# Side-chain replacements in a minibinder against a Myxococcota porin family protein

The target was a porin family protein from Myxococcota, or possibly one domain of it.

Target sequence: MHRLALAGTAALVLALPSLADARPITAGVGLGRLQAKADADGDASDTVQLYGRIGLTRRISGQLELQKITLDGTSAVGRTGTALLVVDLGSHPHLVPTMFAGFGIDRGDNGFGGDQTGHHIEGGFGLEYRASGGLVISADLRLGGRSVDQSDEVYPLAGVLPLYYPALPMREGEYRSARVGVGIRF

Starting binder: DDDEVIDAIERVFLPFFAIGLENAEDGEVLPVILFIYFIFSSFVKRFRRQRERERERERERERE

Predicted structure:
Amino acid sequence: MHRLALAGTAALVLALPSLADARPITAGVGLGRLQAKADADGDASDTVQLYGRIGLTRRISGQLELQKITLDGTSAVGRTGTALLVVDLGSHPHLVPTMFAGFGIDRGDNGFGGDQTGHHIEGGFGLEYRASGGLVISADLRLGGRSVDQSDEVYPLAGVLPLYYPALPMREGEYRSARVGVGIRF
Amino acid sequence: DDDEVIDAIERVFLPFFAIGLENAEDGEVLPVILFIYFIFSSFVKRFRRQRERERERERERERE
Repeated sequence: MHRLALAGTAALVLALPSLADARPITAGVGLGRLQAKADADGDASDTVQLYGRIGLTRRISGQLELQKITLDGTSAVGRTGTALLVVDLGSHPHLVPTMFAGFGIDRGDNGFGGDQTGHHIEGGFGLEYRASGGLVISADLRLGGRSVDQSDEVYPLAGVLPLYYPALPMREGEYRSARVGVGIRF
Repeated sequence: DDDEVIDAIERVFLPFFAIGLENAEDGEVLPVILFIYFIFSSFVKRFRRQRERERERERERERE
């Protein structure tokens, strides 16, 4: 039984290149802003992304993203990987509204000289212009939530809580983001 | 103001959801659209719940 399941999985993976030949693939980059809401104005950051998307059905696609988050005014960095389901909306061939949701994993600076890891869930919507030559220009808005799974322990004074909460590239809690991107559809 | 931003984001989102419902003539798209709506709405609610906690803290300070 387990060997048949493994063989079925291997056959599916080997079939992926054939599906890619018959299905639209988009690869691109993005730039944006992210702001975490942690009871105040929150931490604001610049973001950059690489993404890849593959059509699964007529309107549904899978997307993988790699993102770097750089906290404003610092060298503090977070990195994320996200998997999304994307739905193409409307009936216009060149101007395509989208909706999407997914989840991912995080790693980056914890604000005290160490590292933290975590995960996130996010959803959003966007608009894409798909030019006839394969150029894709996109913009989207996202809301999400992040949980910190592990953080290095750093306590500047024994038994005393910090007098401030440092800004973080990947603060636990809710966040919002906006991005624009450019890609190529094959 | 966070309330204004979240309200604006929700207002822009609703037309996208409406277009999605119009496009749900095949059955496989509708469940995904509803799932995305559920995720997005849950975060809108979480942002609003955080606002309610801020008001509760303000009321406690005013009692002093």

All structures and outcomes here were computed from models of the interface, not measured.

## V29->A

With V29->A, predicted binding improved. V29, in the binder's second helix, had rested against R59 in a target loop, and alanine kept that contact. The partner was the same, so the contacts did not explain the gain. Alanine may have fitted more easily, or suited the helix better than the β-branched valine. The replacement was carried forward.

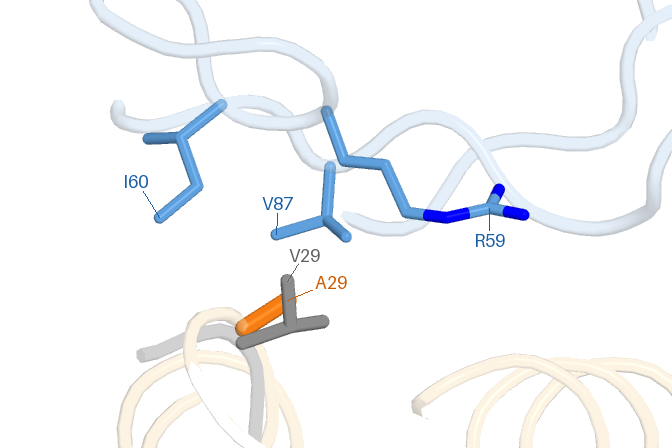
Binder V29->A beside target R59, I60 and V87, with the old side chain in gray, the new one in orange and target residues in blue. Dashes in these pictures mark polar contacts in a single prediction; the description keeps to bonds found in a majority of the models.

## K45->E

K45->E was expected to leave the complex about as strong as that of the best design so far. Neither lysine nor glutamate made a lasting contact with the target from this position in the second helix, which probably explains why even a charge reversal mattered so little. The binder kept K45.

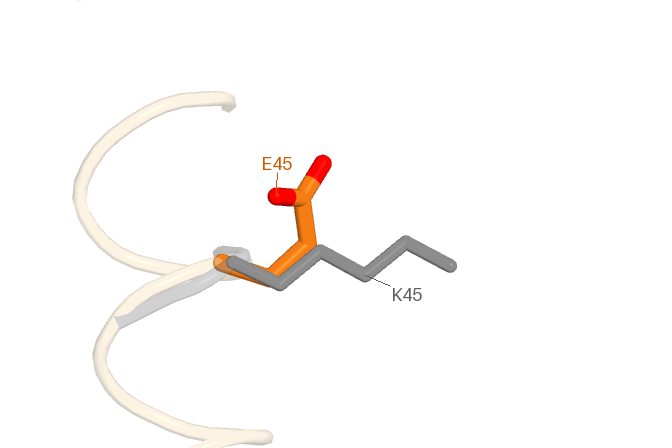
Binder K45->E, with no target residue near enough to draw.

## S42->G

The binder bearing S42->G was predicted to engage the target about as tightly as the best design so far. S42, in the binder's second helix, had no consistent target partner, and neither did glycine. Glycine often destabilizes helices, but no such cost was evident at the interface. Serine stayed.

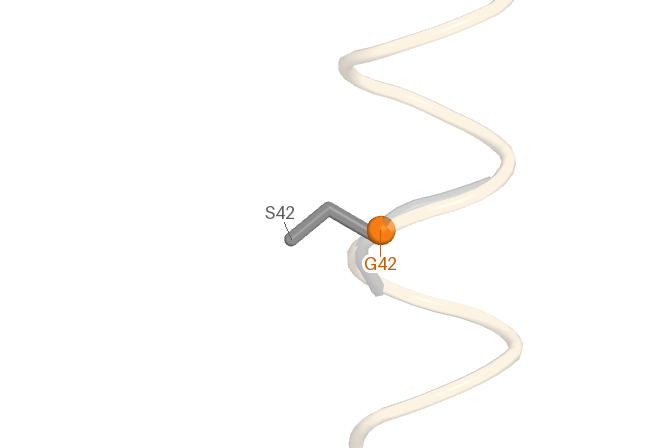
Binder S42->G, with no target residue within drawing range.

## I9->L/F43->Y

I9->L/F43->Y seemed to hurt predicted binding severely. Binder I9, in the first helix, had touched target F125, while binder F43, in the second, lay against target I121, L143, G144 and G145. The mutant could not be placed reliably on the target, so its contacts were unknown. Leucine's different branching or tyrosine's added hydroxyl may have spoiled a close fit, but their effects could not be separated. Both were dropped.

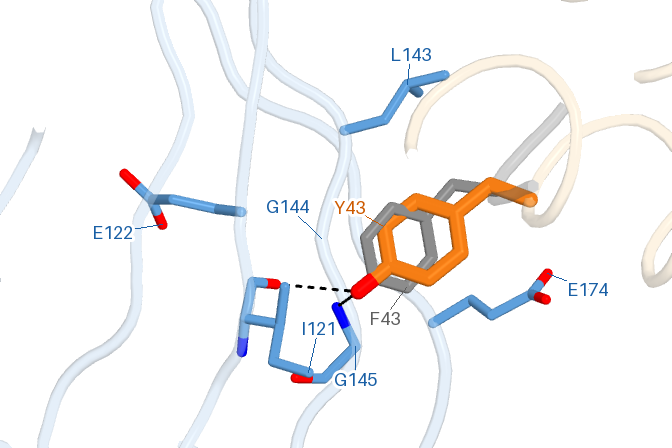
Binder F43->Y among target I121, E122, L143, G144, G145 and E174.

## F40->W/F47->V

In the case of F40->W/F47->V, computed binding suffered greatly. In the binder's second helix, F40 had covered target G123, G124, F125 and L143, and F47 had met target K37, L143, E174 and Y175. No dependable binding arrangement emerged for the mutant. Tryptophan may have been too large for the first site, or valine too short for the second. Both phenylalanines remained.

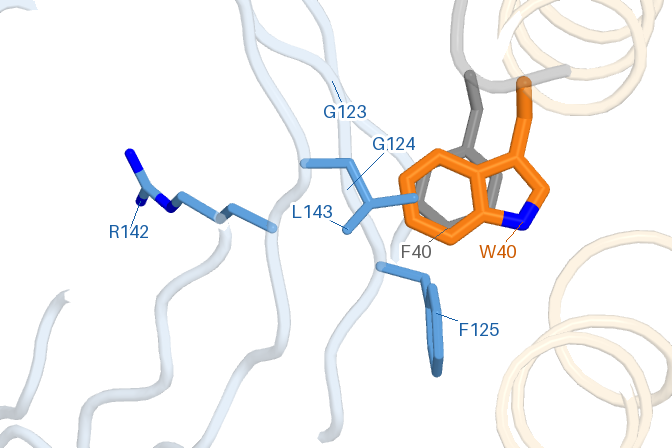
Binder F40->W, laid onto the earlier design's pose, with target G123, G124, F125, R142 and L143.

## I36->V

I36->V was expected to weaken the complex greatly. Binder I36, in the second helix, had nestled among target V87, M99, F100 and A101. Valine is only one carbon smaller, yet the placement of the whole binder became uncertain. Because this replacement was made alone, it suggested that the nonpolar patch needed the full reach of isoleucine, which was retained.

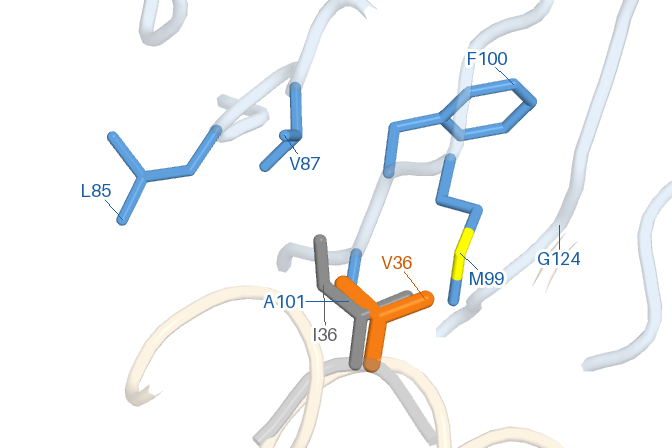
Binder I36->V with target L85, V87, M99, F100, A101 and G124.

## F40->I

The binder bearing F40->I was modelled as engaging the target less tightly than the best design so far. Isoleucine still touched target G123 and G124 but no longer reached F125 or L143. Binder A29 also lost target R59, and binder I33 lost target M99. Glycines leave a strand's backbone exposed, and a flat ring probably covered that surface and reached its neighbours better than a branched chain could. The mutant was set aside.

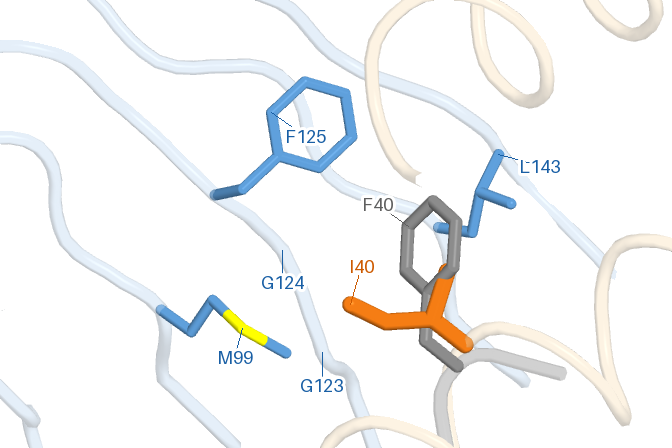
Binder F40->I with target M99, G123, G124, F125 and L143.

## A24->D/F38->K

A24->D/F38->K seemed to help predicted binding. Binder position 24 lay in the loop between the helices and position 38 in the second helix, and neither held a steady target contact before or after. Elsewhere, binder A29 gained a contact with target I60. Charged side chains at these positions may have helped indirectly, by favoring the fold or its orientation on the target. Neither replacement could be credited alone, and both were carried forward.

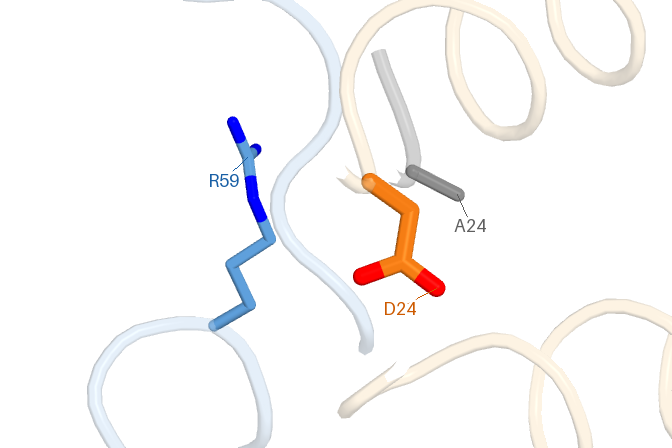
Binder A24->D near target R59.

## F13->S/F16->M

With F13->S/F16->M, predicted binding suffered badly. In the binder's first helix, F13 had touched target M99 and F125, and serine kept only F125. Binder F16 had spanned target L89, P97, F125 and G126, and methionine kept all but G126. Binder I9 gained target L143, while binder F40 lost target G123. Much of the contact pattern survived, but the new side chains probably buried less nonpolar surface than the rings had. The pair was discarded.

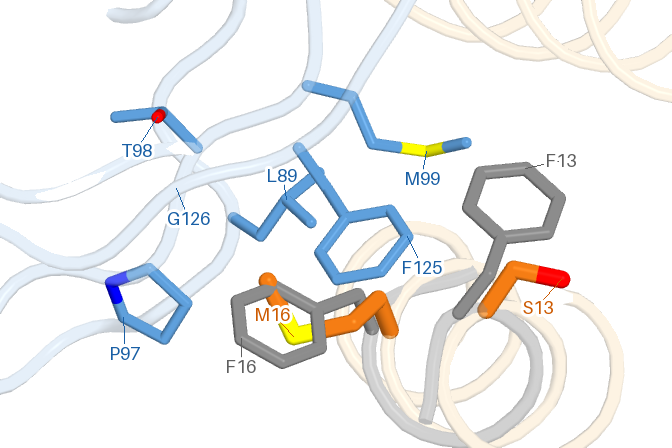
Binder F13->S/F16->M with target L89, P97, T98, M99, F125 and G126.

## G20->A/Q50->K

G20->A/Q50->K was expected to make the complex far weaker. Binder G20, in the first helix, had only grazed target L89, and binder Q50, in the second, had brushed target K37 and E174. The mutant had no trustworthy position on the target. Such light contacts did not readily explain the loss, although an added methyl group might have caused crowding, or the lysine might have been repelled by target K37. Neither replacement was kept.

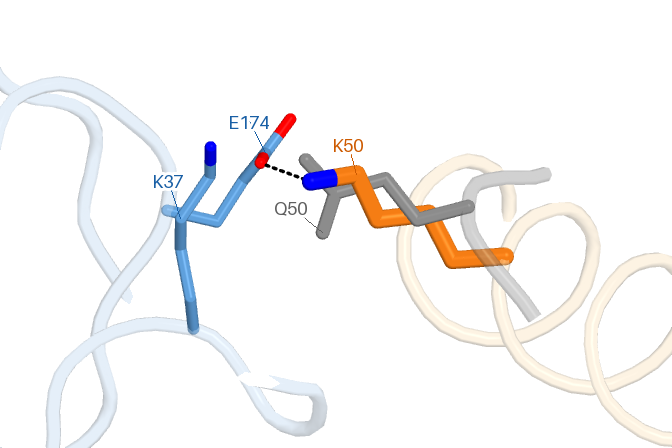
Binder Q50->K with target K37 and E174.

## F16->Q/F47->E

The binder bearing F16->Q/F47->E was predicted to hold the target far less tightly than the best design so far. Binder F16 had lain against target L89, P97, F125 and G126, and binder F47 against target L143, E174 and Y175. The mutant's modelled complex was too uncertain to give contacts. Polar groups probably substituted poorly for the rings, and glutamate may also have been repelled by target E174. The pair was dropped.

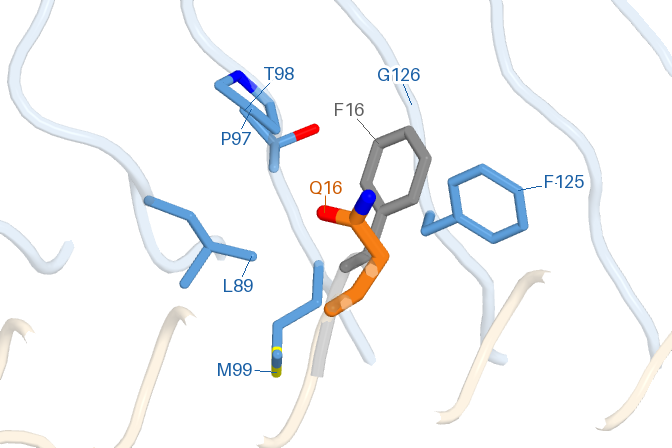
Binder F16->Q with target L89, P97, T98, M99, F125 and G126.

## K45->E in a new background

Tried on the binder that now carried D24 and K38, K45->E again seemed not to matter for predicted binding. As before, neither side chain engaged the target consistently, so there was apparently little at the interface to respond to the charge. Lysine stayed.

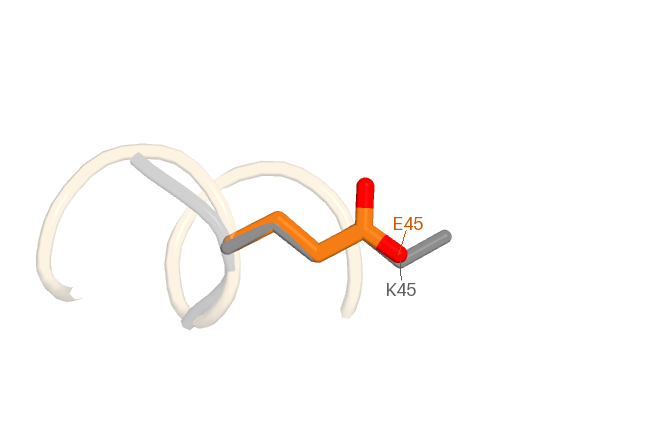
Binder K45->E, with no target residue close enough to appear.

## S42->G in a new background

When S42->G was repeated in that same background, computed binding was essentially unaffected. Binder position 42 still lacked a steady partner. Binder F17 picked up a contact with target M99, but an extra contact in a model need not mean a better design, and serine was retained.

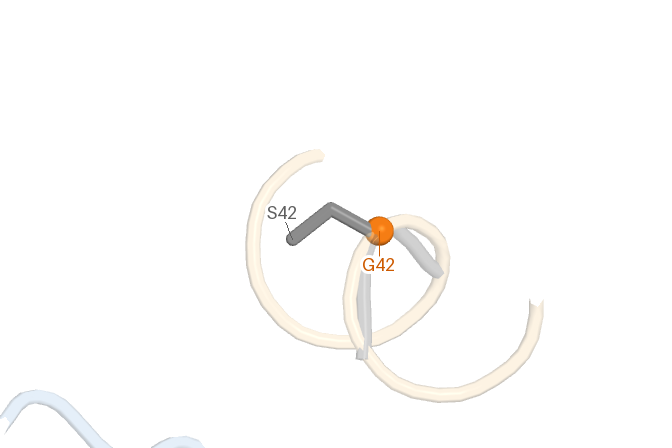
Binder S42->G, with no target residue near enough to show.

## P15->V

P15->V was expected to strengthen the complex. Neither residue made a lasting target contact, although binder I36 gained one with target V87. Position 15 sat in the binder's first helix, among the interface residues V12, F13 and F16. Proline lacks the amide hydrogen needed for a helical hydrogen bond, so valine may have allowed a more regular helix that presented those neighbours better. The replacement was carried forward.

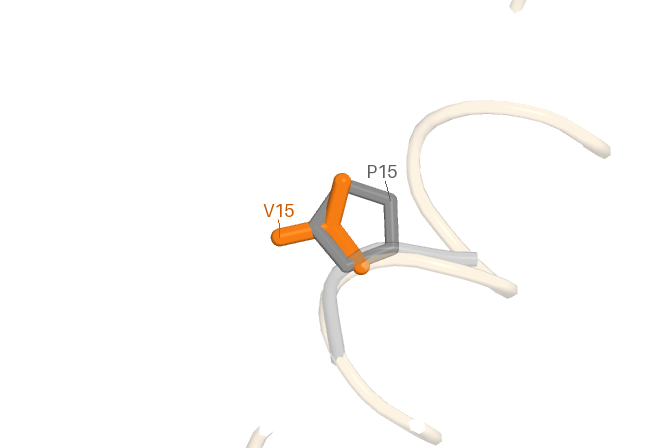
Binder P15->V, with no target residue within drawing range.

## V5->E/F17->W

The binder bearing V5->E/F17->W was predicted to engage the target less tightly than the best design so far. In the binder's first helix, V5 had only skimmed target R176, and F17 target M99. Glutamate now lay against that arginine and formed a salt bridge, while tryptophan settled onto the methionine. Binder I6 gained target L143, but binder I36 lost target V87. The mostly added contacts did not explain the decline, though a poorer fit around binder I36 may have contributed. The pair was not kept.

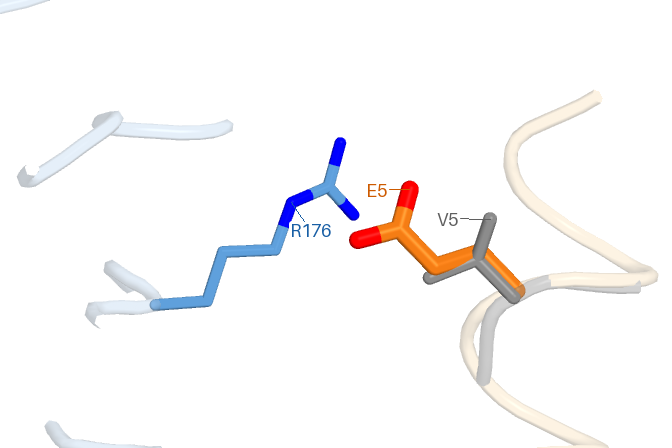
Binder V5->E with target R176.

## F17->L/I33->A

F17->L/I33->A seemed to hurt modelled binding greatly. Leucine met target M99 more fully than binder F17 had. In the second helix, binder I33 had bridged target V87 and M99, whereas alanine reached only M99. Binder F13 gained target G124 and binder F16 gained target M99, but binder D2 lost its salt bridge to target R176, and binder A29 and I36 lost target I60 and V87, respectively. The helices may have shifted, loosening their hold around target V87. Both replacements were discarded.

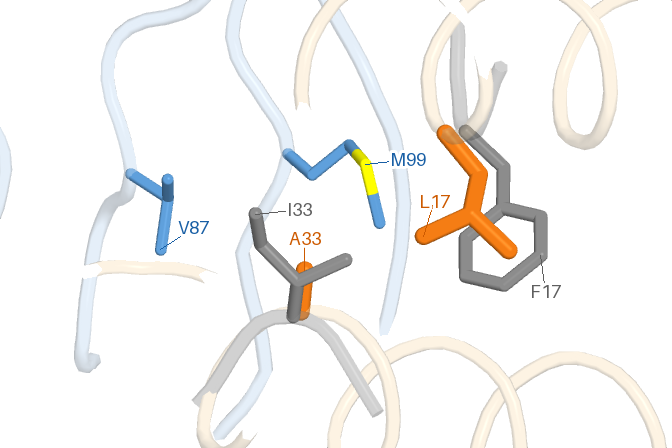
Binder F17->L/I33->A with target V87 and M99.

## I6->M/F43->Q

With I6->M/F43->Q, predicted binding improved. Binder I6, in the first helix, had scarcely reached target L143, and the longer methionine rested against it. Binder Q43 gave up the ring's contacts with target I121 and E122, kept L143 and G144, and formed a hydrogen bond to the backbone of G145.

Nearby, binder V44 gained target L143, binder F47 exchanged that leucine for target R176, and binder Q50 hydrogen-bonded to the backbone of target E174. An amide plausibly suited the exposed backbone at the glycines, though neither replacement was tested alone. Both were carried forward.

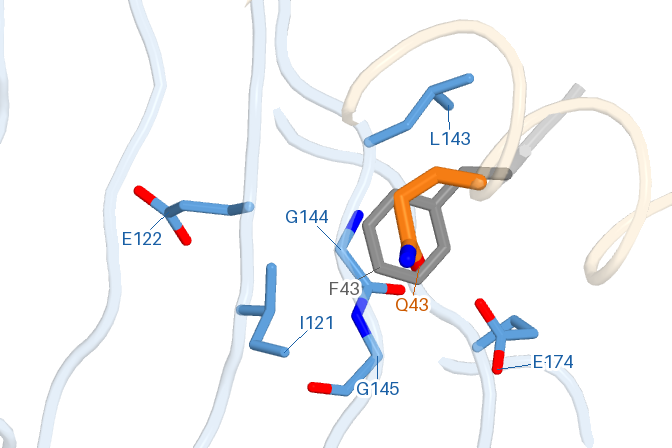
Binder F43->Q among target I121, E122, L143, G144, G145 and E174.

## F16->S/F40->T

F16->S/F40->T was expected to weaken the complex severely. Where binder F16 had covered target L89, P97, F125 and G126, serine only brushed L89, M99 and F125. Binder T40 kept target G123 but lost G124, F125 and L143. Binder I9 traded target F125 for L143, and binder F13 traded target M99 for G124 and L143. The small polar side chains probably left gaps that this rearrangement could not fill. The pair was dropped.

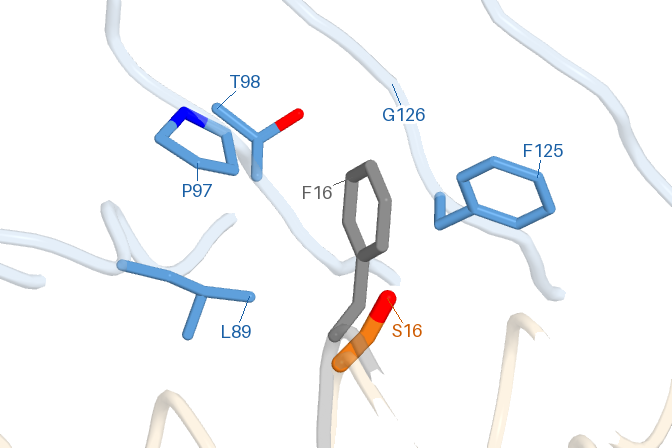
Binder F16->S with target L89, P97, T98, F125 and G126.

## The final design

The best design overall carried I6->M/P15->V/A24->D/V29->A/F38->K/F43->Q. Its predicted binding was far better than that of the starting binder, and its interface was modelled with confidence.

Final binder: DDDEVMDAIERVFLVFFAIGLENDEDGEALPVILFIYKIFSSQVKRFRRQRERERERERERERE

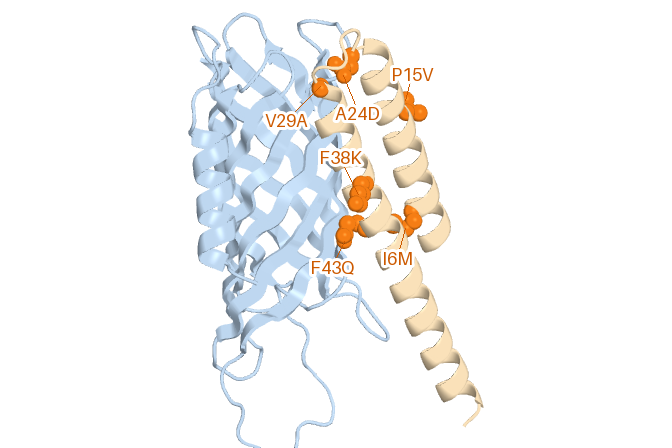
The whole final complex, with the target in pale blue, the binder in pale orange and side chains that differ from the start as orange spheres.

## What this target wants from a binder

The predictions favored two helices laying a broad nonpolar face across the target's strands. The clearest preferences, from single replacements, were for isoleucine over valine at binder position 36, against target V87, M99, F100 and A101, and for phenylalanine over isoleucine at binder position 40, against target G123, G124, F125 and L143. Paired replacements suggested, less directly, keeping the binder's rings at F13, F16 and F47 and a sizeable aliphatic chain at I33.

Around that core, the models favored a small alanine at binder position 29, near target I60, and the combination of binder M6, reaching target L143, with binder Q43, bonding to the backbone of target G145. Binder positions without steady target contacts also counted: valine was preferred to proline at 15, and D24 with K38 to the nonpolar originals, while 42 and 45 tolerated the replacements tried.

The predictions argued against shrinking the core side chains or making them polar. They also counselled caution with bulkier rings at binder positions 17, 40 and 43 and with G20->A/Q50->K, although these were tested only in pairs. An added salt bridge did not guarantee better predicted binding, and every favored mutant left binder F13, F16, I33, I36 and F40 in place.